# An antibody Fv against bacterial serine acetyltransferase

## The starting interface

The target is a bacterial serine acetyltransferase, possibly a single domain of it: MISKLLSLYYHRYSRKYLIELEPETRIGAGIHFPHNGPIVINPKTKIGENCIIHPCVLLGGDRKTGAPVIGNNVFIGHGCKLIGKVVIGDYVFIAPGAIVTKDVYSDYIIGAGINNIIRTTGGRQEVERYSIKL

The starting design is an Fv with a heavy chain (HC) and a light chain (LC): VH: QVQLKESGPGLVAPSQSLSITCTVSGLSLTDASLNWVRQPPGKGLEWLGMIQRDGNTLYNSTLKSRLSISKDNSKSQIFLKMNSLQTIDDARYYCVRDARGGFYFEYWGQGTLVTVSA VL: QAVVTQESALTTSPGETVTLTCRSSTGAVTNGHFANWVQEKPDHLFTGLIGATDDRFPGVPARFSGSLIGDKAALTITGAQTEDEAIYFCALRYDEETVFGGGTKLTVL

Structure prediction before any mutation:
């Protein structure tokens, strides 16, 4: 009974804010959605801790390979599309407008465009620039 | 078929350094991320660190000051160096192929036993 | 550092379903911990079974499945066989590091 009521409230809120994230999708602590806007997350997606996901992001499944697997402390910029079972390491910075269909290792910086590796280091510094500092 | 074989010194004196080599066959090291894991006698497994396909390394933070992981792609070899050994470092040391960058501990070597004689 | 806890031993019979669990000292286990399950058989023979919670590795029998049950990661063996007698380790990812559990000895009688 209680879980059904929570599911109904969840669906009402997700439609209001255009975020498609099924309640059964278990994600890491500290996920941050800085802005309202459409976000679609395949329920098979796996997301680590302290990730930042901007609007107009698709974490999309592919029947042949599965859904994205995203590490900890990943920044996913506005309008990014991660398609299929791509594995994203920790402290990866994915700039706005990126389309990612291949694995990305920890500390990488991905630029706009298709599978556009900008740097293979420095992702931690970029991601930490967007983390809240007190 | 991918195979991983560890080779090491067997016996090491206290306070000395350990060097272990993992020889990889059936796979190019430019396509592989490798982990080092150890199992002390009668205890569970302890992750030591990894080297990514591009050569970047990550370490267990409690051991980081004593560890160095490197590779030689042309020899298909991954190396573990550990300094300042004590009897608490007695273990079987394994290299482990990680298919997808730290999330998939798929293929394991048979391990090499290291004993620190007091 | 986080502590990963498993049952020390479980006993089952051929054809039965058995579930092994993996608990985190930091709270509930989620997909963000990317649970792995590894089998150890005699003579230090380690074989990966499951990665990222429920991804079965190629060649691993379909009777092995991974899941999250309550606050724990779980390995379920549906229709256990005598060759499944082994020690099973789970591993959980915390940030950039991996922590293994103490292992569960599964006996199949």
């Amino acid at each position: 009974m209680i879980s059904k009521l929570l599911s109904l409230y969840y669906h009402r809120y997700s439609r209001k804010y255009l975020i498609e994230l099924e309640p059964e999708t278990r994600i890491g602590a500290g996920i941050h959605f800085p802005h309202n806007g459409p976000i679609v997350i395949n329920p098979k997606t796996k997301i680590g801790e302290n990730c930042i996901i901007h609007p107009c992001v698709l974490l999309g499944g592919d029947r042949k390979t599965g859904a994205p697997v995203i590490g900890n402390n990943v920044f996913i910029g506005h309008g990014c599309k991660l398609i299929g079972k791509v594995v994203i390491g920790d402290y990866v910075f994915i700039a706005p407008g990126a389309i990612v269909t291949k694995d990305v290792y920890s500390d990488y910086i991905i630029g706009a465009g298709i599978n556009n590796i900008i740097r293979t280091t420095g992702g931690r510094q970029e991601v930490e620039r967007y983390s809240i500092k007190l | 078929q991918v195979q991983l074989k560890e080779s090491g010194p067997g016996l090491v004196a206290p306070s000395q350094s350990l060097s272990i080599t993992c020889t990889v066959s059936g796979l190019s090291l430019t396509d592989a991320s490798l982990n080092w894991v150890r199992q002390p006698p009668g205890k569970g497994l302890e992750w030591l660190g990894m080297i990514q396909r591009d050569g970047n390394t990550l370490y267990n933070s409690t051991l980081k000051s004593r560890l160095s992981i490197s590779k030689d792609n042309s020899k298909s070899q991954i190396f573990l160096k550990m300094n300042s050994l004590q009897t608490i470092d007695d273990a079987r040391y394994y290299c482990v192929r990680d298919a997808r960058g730290g999330f998939y501990f798929e293929y394991w070597g048979q391990g090499t036993l290291v004993t620190v004689s007091a | 550092q986080a502590v990963v806890t498993q049952e020390s031993a479980l006993t089952t019979s051929p054809g039965e379903t058995v579930t092994l669990t993996c608990r985190s000292s930091t709270g509930a286990v989620t997909n963000g911990h990317f649970a792995n399950w590894v089998q150890e058989k005699p003579d230090h023979l380690f074989t990966g079974l499951i990665g990222a919670t429920d991804d079965r590795f190629p060649g691993v029998p379909a009777r092995f499945s991974g899941s999250l049950i309550g606050d724990k990661a779980a390995l379920t063996i549906t229709g256990a066989q005598t060759e499944d007698e082994a020690i099973y380790f789970c591993a959980l990812r915390y940030d950039e590091e991996t922590v293994f559990g103490g292992g569960t000895k599964l006996t199949v009688l």

Numbering is sequential along each chain, and residues without an HC or LC label belong to the target. All structures, and all gains, losses and ties, are estimated by computation rather than measured.

The Fv sits mostly on target loops. CDR-H2 meets Y105, S106, Y108 and T120. In CDR-H3, HC R100 pairs with D103, and HC F103 lies across V69, G71 and V87. CDR-L1 spans a surface from R26 to G71, while CDR-L2 sets two aspartates against K46, one of them also reaching K85. CDR-L3 faces N72, N73, D90, Y91 and R124.

## The central patch and its flanks

The mutant combining HC F103→I and LC D95→G has weaker predicted binding than the starting design. Isoleucine keeps only the V87 contact of the three the ring makes, and glycine gives up hydrogen bonds to N72 and N73. The pose shifts, loosening contacts with Y105 and T120. A broad ring may cover this patch better, but the two substitutions cannot be separated.

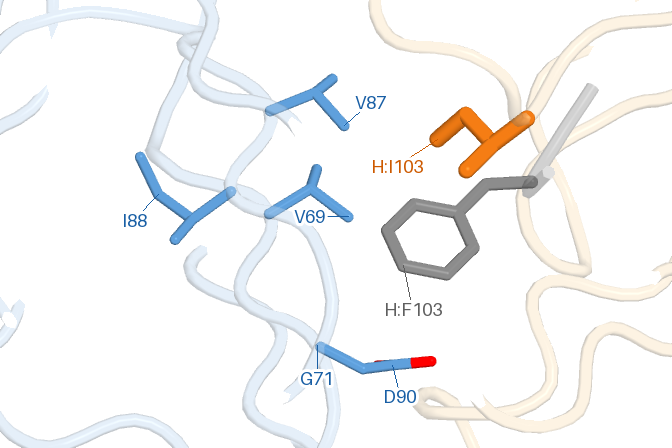
HC F103→I beside V69, G71 and V87, with the old side chain gray, the new one orange and target residues blue. In every panel, a dashed line is a polar contact in that particular model; the text follows the consensus of the predictions, so the two can differ.

LC A52→Q is strongly disfavored by the calculation. The alanine hydrogen-bonds to K46 through its backbone, whereas the glutamine mutant has no reliable placement on the target. Such a close backbone approach probably leaves little room for a longer side chain.

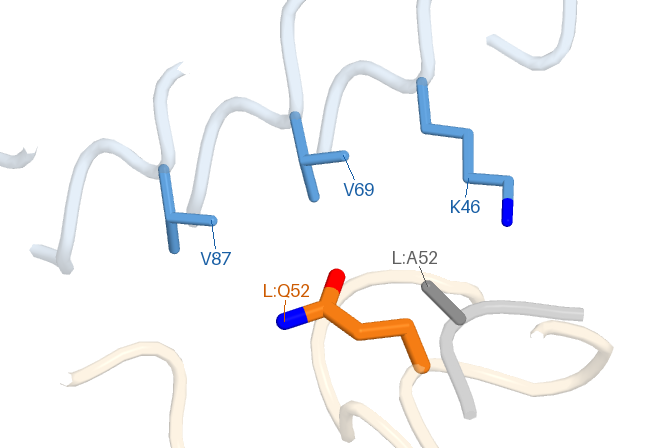
LC A52→Q with K46, V69 and V87.

With HC D54→A and LC D55→W, predicted binding is much weaker. Alanine trades a hydrogen bond and packing with Y108 for contact with T120. Tryptophan rests against K85 but cannot replace the salt bridges to K46 and K85, and the bond from LC A52 to K46 also goes. Lost charge pairing is a plausible cause, though either substitution could be responsible.

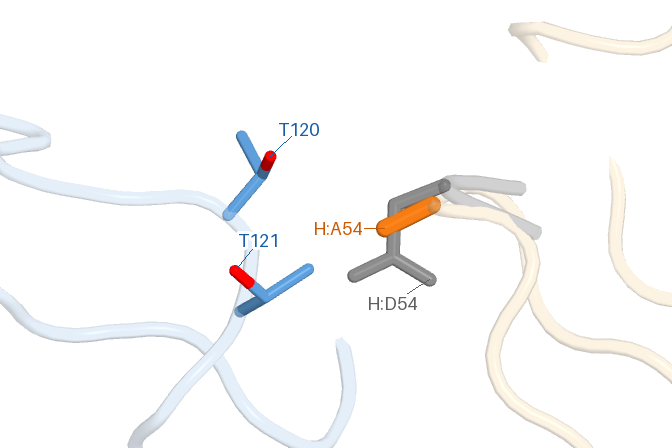
HC D54→A near T120 and T121, with the old binder overlaid on the new pose.

LC T30→N leaves predicted binding essentially unchanged. Threonine only grazes I27 and G28, and asparagine does the same while also brushing A29. This edge position seems to contribute little either way, and the starting design remains the running best.

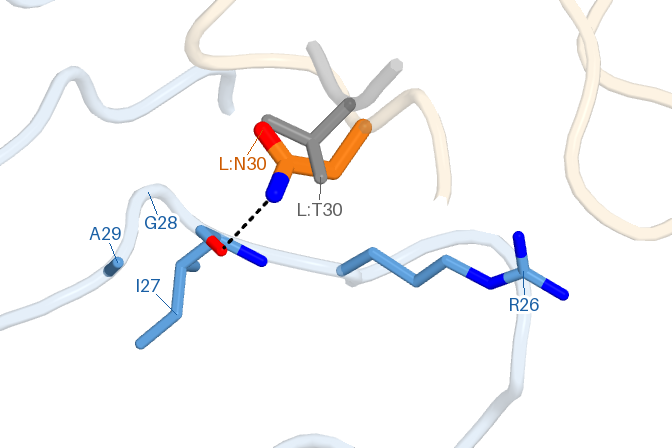
LC T30→N alongside R26, I27, G28 and A29.

## CDR-L3 and the CDR-H2 and L2 contacts

For LC E96→Q, predicted binding is stronger. Both side chains pack against D90 and Y91, but glutamine lacks the salt bridge to R124. Removing a negative charge beside D90 may be worth more than that bridge. The substitution is carried forward in the running best.

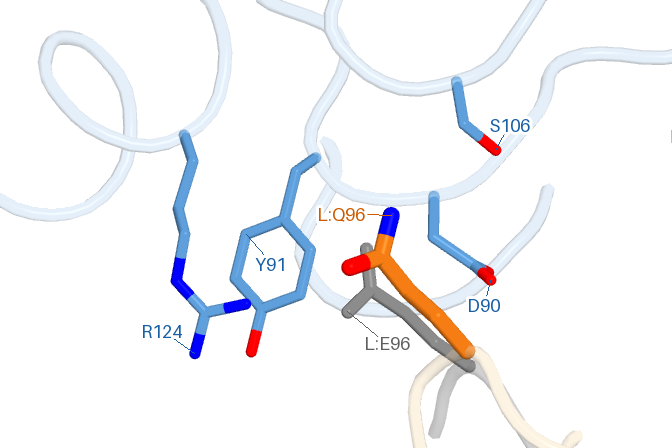
LC E96→Q among D90, Y91, S106 and R124.

The calculation strongly disfavors HC N56→H together with LC A52→D. The original residues hydrogen-bond to the T120 backbone and to K46, respectively, and the mutant cannot be placed with confidence. Aspartate might seem suited to the nearby lysines, yet the result fits the idea that LC 52 needs to stay small. The histidine may contribute too.

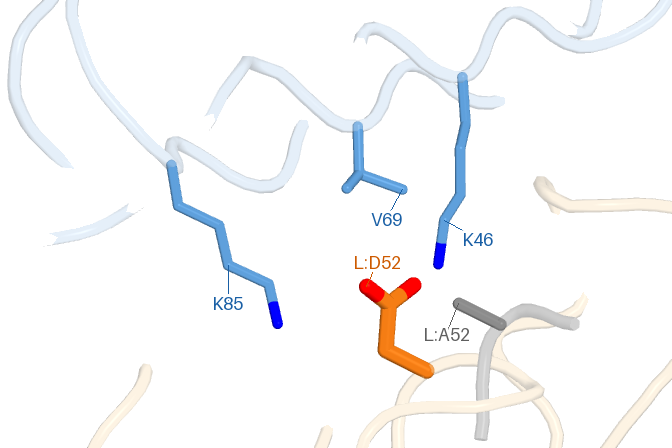
LC A52→D with K46, V69 and K85.

Pairing HC Q52→S with LC R93→D makes predicted binding weaker. Serine packs on Y105, which glutamine only skims in the running best, while aspartate turns the salt bridge with D90 into a meeting of like charges. The pose moves, and CDR-H2 gains some contacts but loses its bond to T120. Repulsion from D90 is a likely cost, although it is not isolated here.

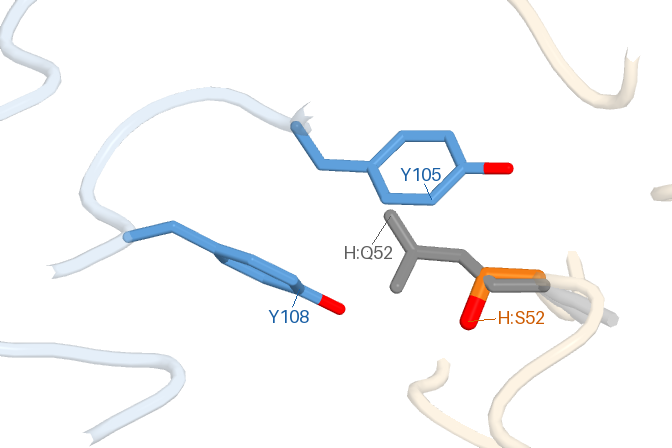
HC Q52→S near Y105 and Y108, with the old binder overlaid on the new pose.

## CDR-L1

LC G32→S is disfavored by the calculation. Glycine lies lightly against I47, G48, E49 and N72, whereas serine packs on G48 and E49 and hydrogen-bonds to E49. These added contacts do not explain the decline.

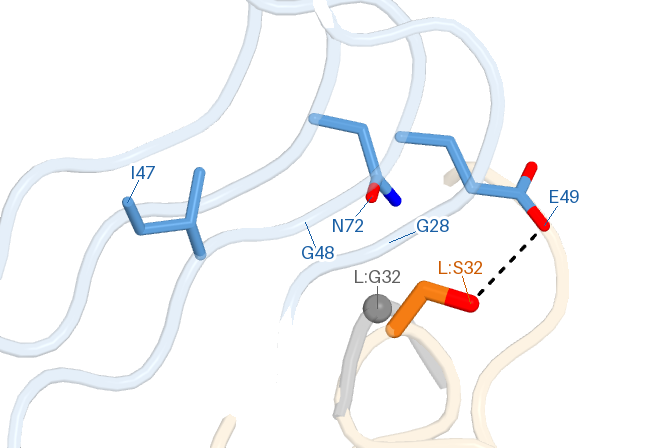
LC G32→S facing G28, I47, G48, E49 and N72.

Predicted binding is about the same with LC N31→I. Isoleucine gives up a hydrogen bond to the R26 backbone, keeps the packing on R26 and K46, and adds I27. Elsewhere, the gains include a salt bridge from LC D54 to R26, while LC F34 loses I70 and LC L68 loses R26. The changes appear to cancel, and the running best still carries only LC E96→Q.

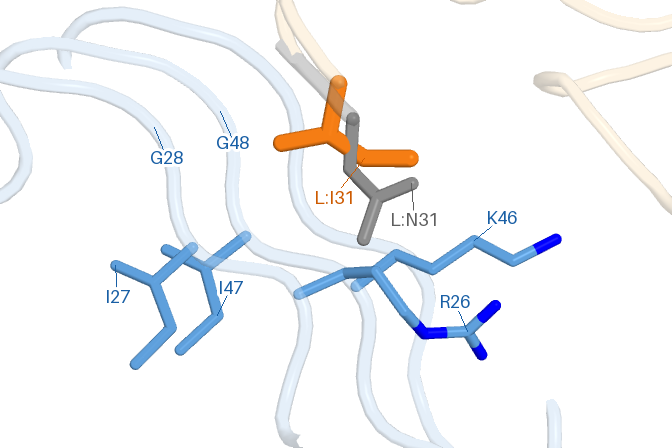
LC N31→I beside R26, I27 and K46.

Made together, LC N31→I and LC G32→S give stronger predicted binding. Isoleucine again packs on R26, I27 and K46. Serine still lies on G48 and E49, but now bonds through its backbone to N72, with no hydrogen bond to E49. Since neither substitution helps alone, the isoleucine may let the loop settle in a way that suits serine. Both join the running best.

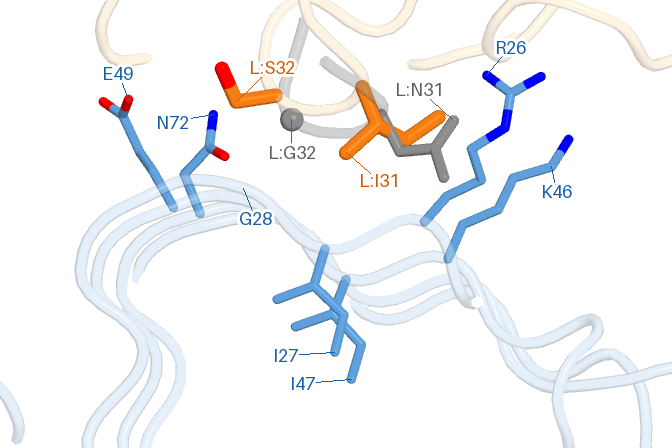
LC N31→I and LC G32→S with R26, I27, K46, E49 and N72.

## Around V69, D90 and Y105

LC F34→N with LC R93→L leaves predicted binding far weaker. The substitutions remove a ring that covers G48, V69 and G71 and the arginine that pairs with D90, and no dependable pose emerges. Either loss could matter.

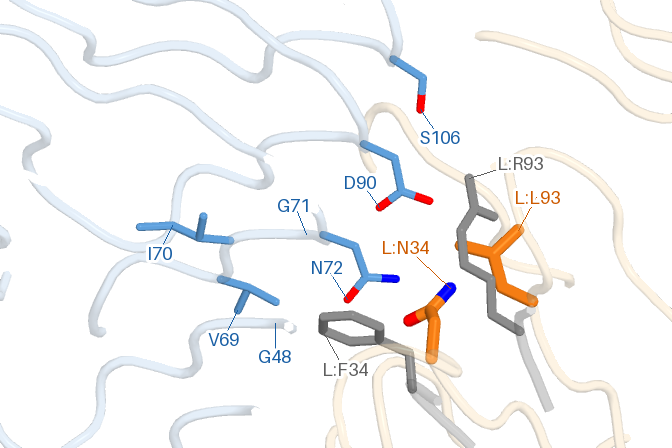
LC F34→N and LC R93→L with G48, V69, G71 and D90.

HC R53→V is favored by the calculation. Valine packs on Y105 just as arginine does in the running best, and neighboring HC Q52 gains packing on S106. A compact nonpolar side chain may serve the tyrosine well enough while letting the loop sit closer. This mutant becomes the running best.

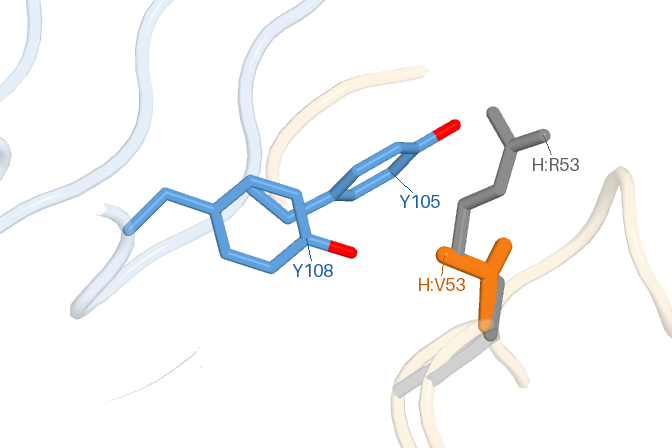
HC R53→V next to Y105 and Y108.

Predicted binding is much weaker for LC F34→P. Proline makes no lasting target contact where phenylalanine covers G48, V69 and G71. New hydrogen bonds form to Y108 and E49, but contacts with S106 and Y91 are lost. As with asparagine, the missing ring is a likely cause, and proline may also distort the loop.

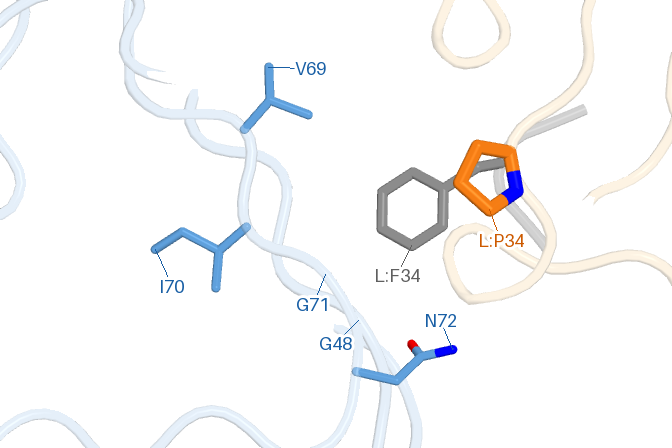
LC F34→P opposite G48, V69, I70, G71 and N72.

The combination of LC S32→Y and LC D95→L is heavily disfavored by the calculation. Serine fits closely against G48, E49 and N72, while aspartate now only brushes Y91 and R124. The mutant has no trustworthy pose, so new contacts cannot be read. Tyrosine could crowd the loop, but this pair does not establish that.

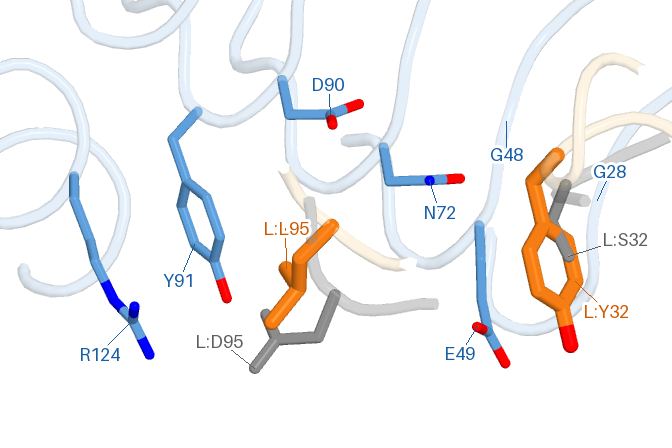
LC S32→Y and LC D95→L with G48, E49, N72, Y91 and R124.

With LC D95→L alone, predicted binding is also much weaker. Leucine holds no consistent target contact, and HC Q52 loses its packing on S106. The aspartate's faint contacts do not account for so large an effect, so it may instead support the loop's shape or the local charge balance. The preceding decline therefore need not come from the tyrosine.

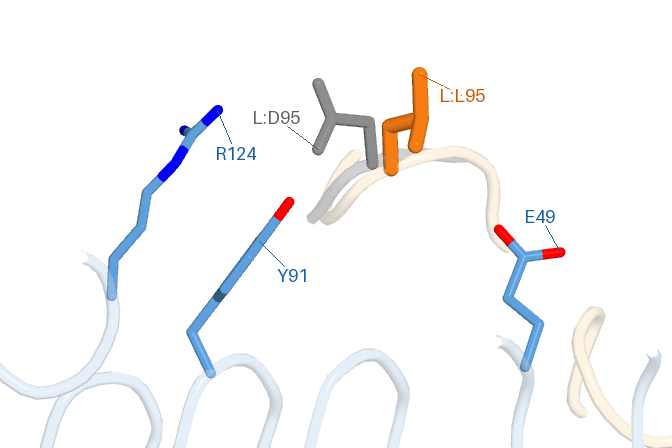
LC D95→L near E49, Y91 and R124.

## What the target favors

The best design overall carries HC R53→V, LC N31→I, LC G32→S and LC E96→Q. Its predicted binding is much stronger than at the start, and its interface is modelled with confidence.

Final sequence: VH: QVQLKESGPGLVAPSQSLSITCTVSGLSLTDASLNWVRQPPGKGLEWLGMIQVDGNTLYNSTLKSRLSISKDNSKSQIFLKMNSLQTIDDARYYCVRDARGGFYFEYWGQGTLVTVSA VL: QAVVTQESALTTSPGETVTLTCRSSTGAVTISHFANWVQEKPDHLFTGLIGATDDRFPGVPARFSGSLIGDKAALTITGAQTEDEAIYFCALRYDQETVFGGGTKLTVL

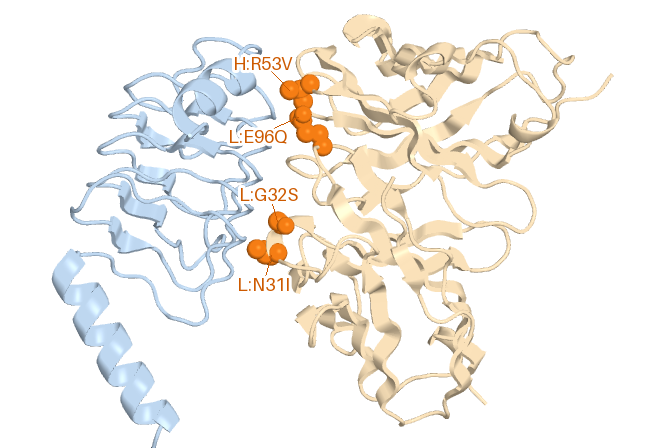
The final complex, with the target pale blue, the binder pale orange and side chains that differ from the start as orange spheres.

The predictions favor aromatic cover over the central glycine and valine patch, most clearly at LC F34 and more tentatively at HC F103. Around it, the best design keeps complementary charges: LC D54 against R26 and K46, LC D55 against K46 and K85, LC R93 against D90, and HC R100 against D103. These pairs are either unchanged throughout or altered only in double mutants, so their individual worth is uncertain.

The calculation also prefers neutral glutamine at LC 96 beside D90, valine at HC 53 against Y105, and isoleucine and serine as a pair at LC 31 and 32. It argues against enlarging LC A52, removing the LC F34 ring, putting leucine at LC 95 and, probably, placing an acid next to D90.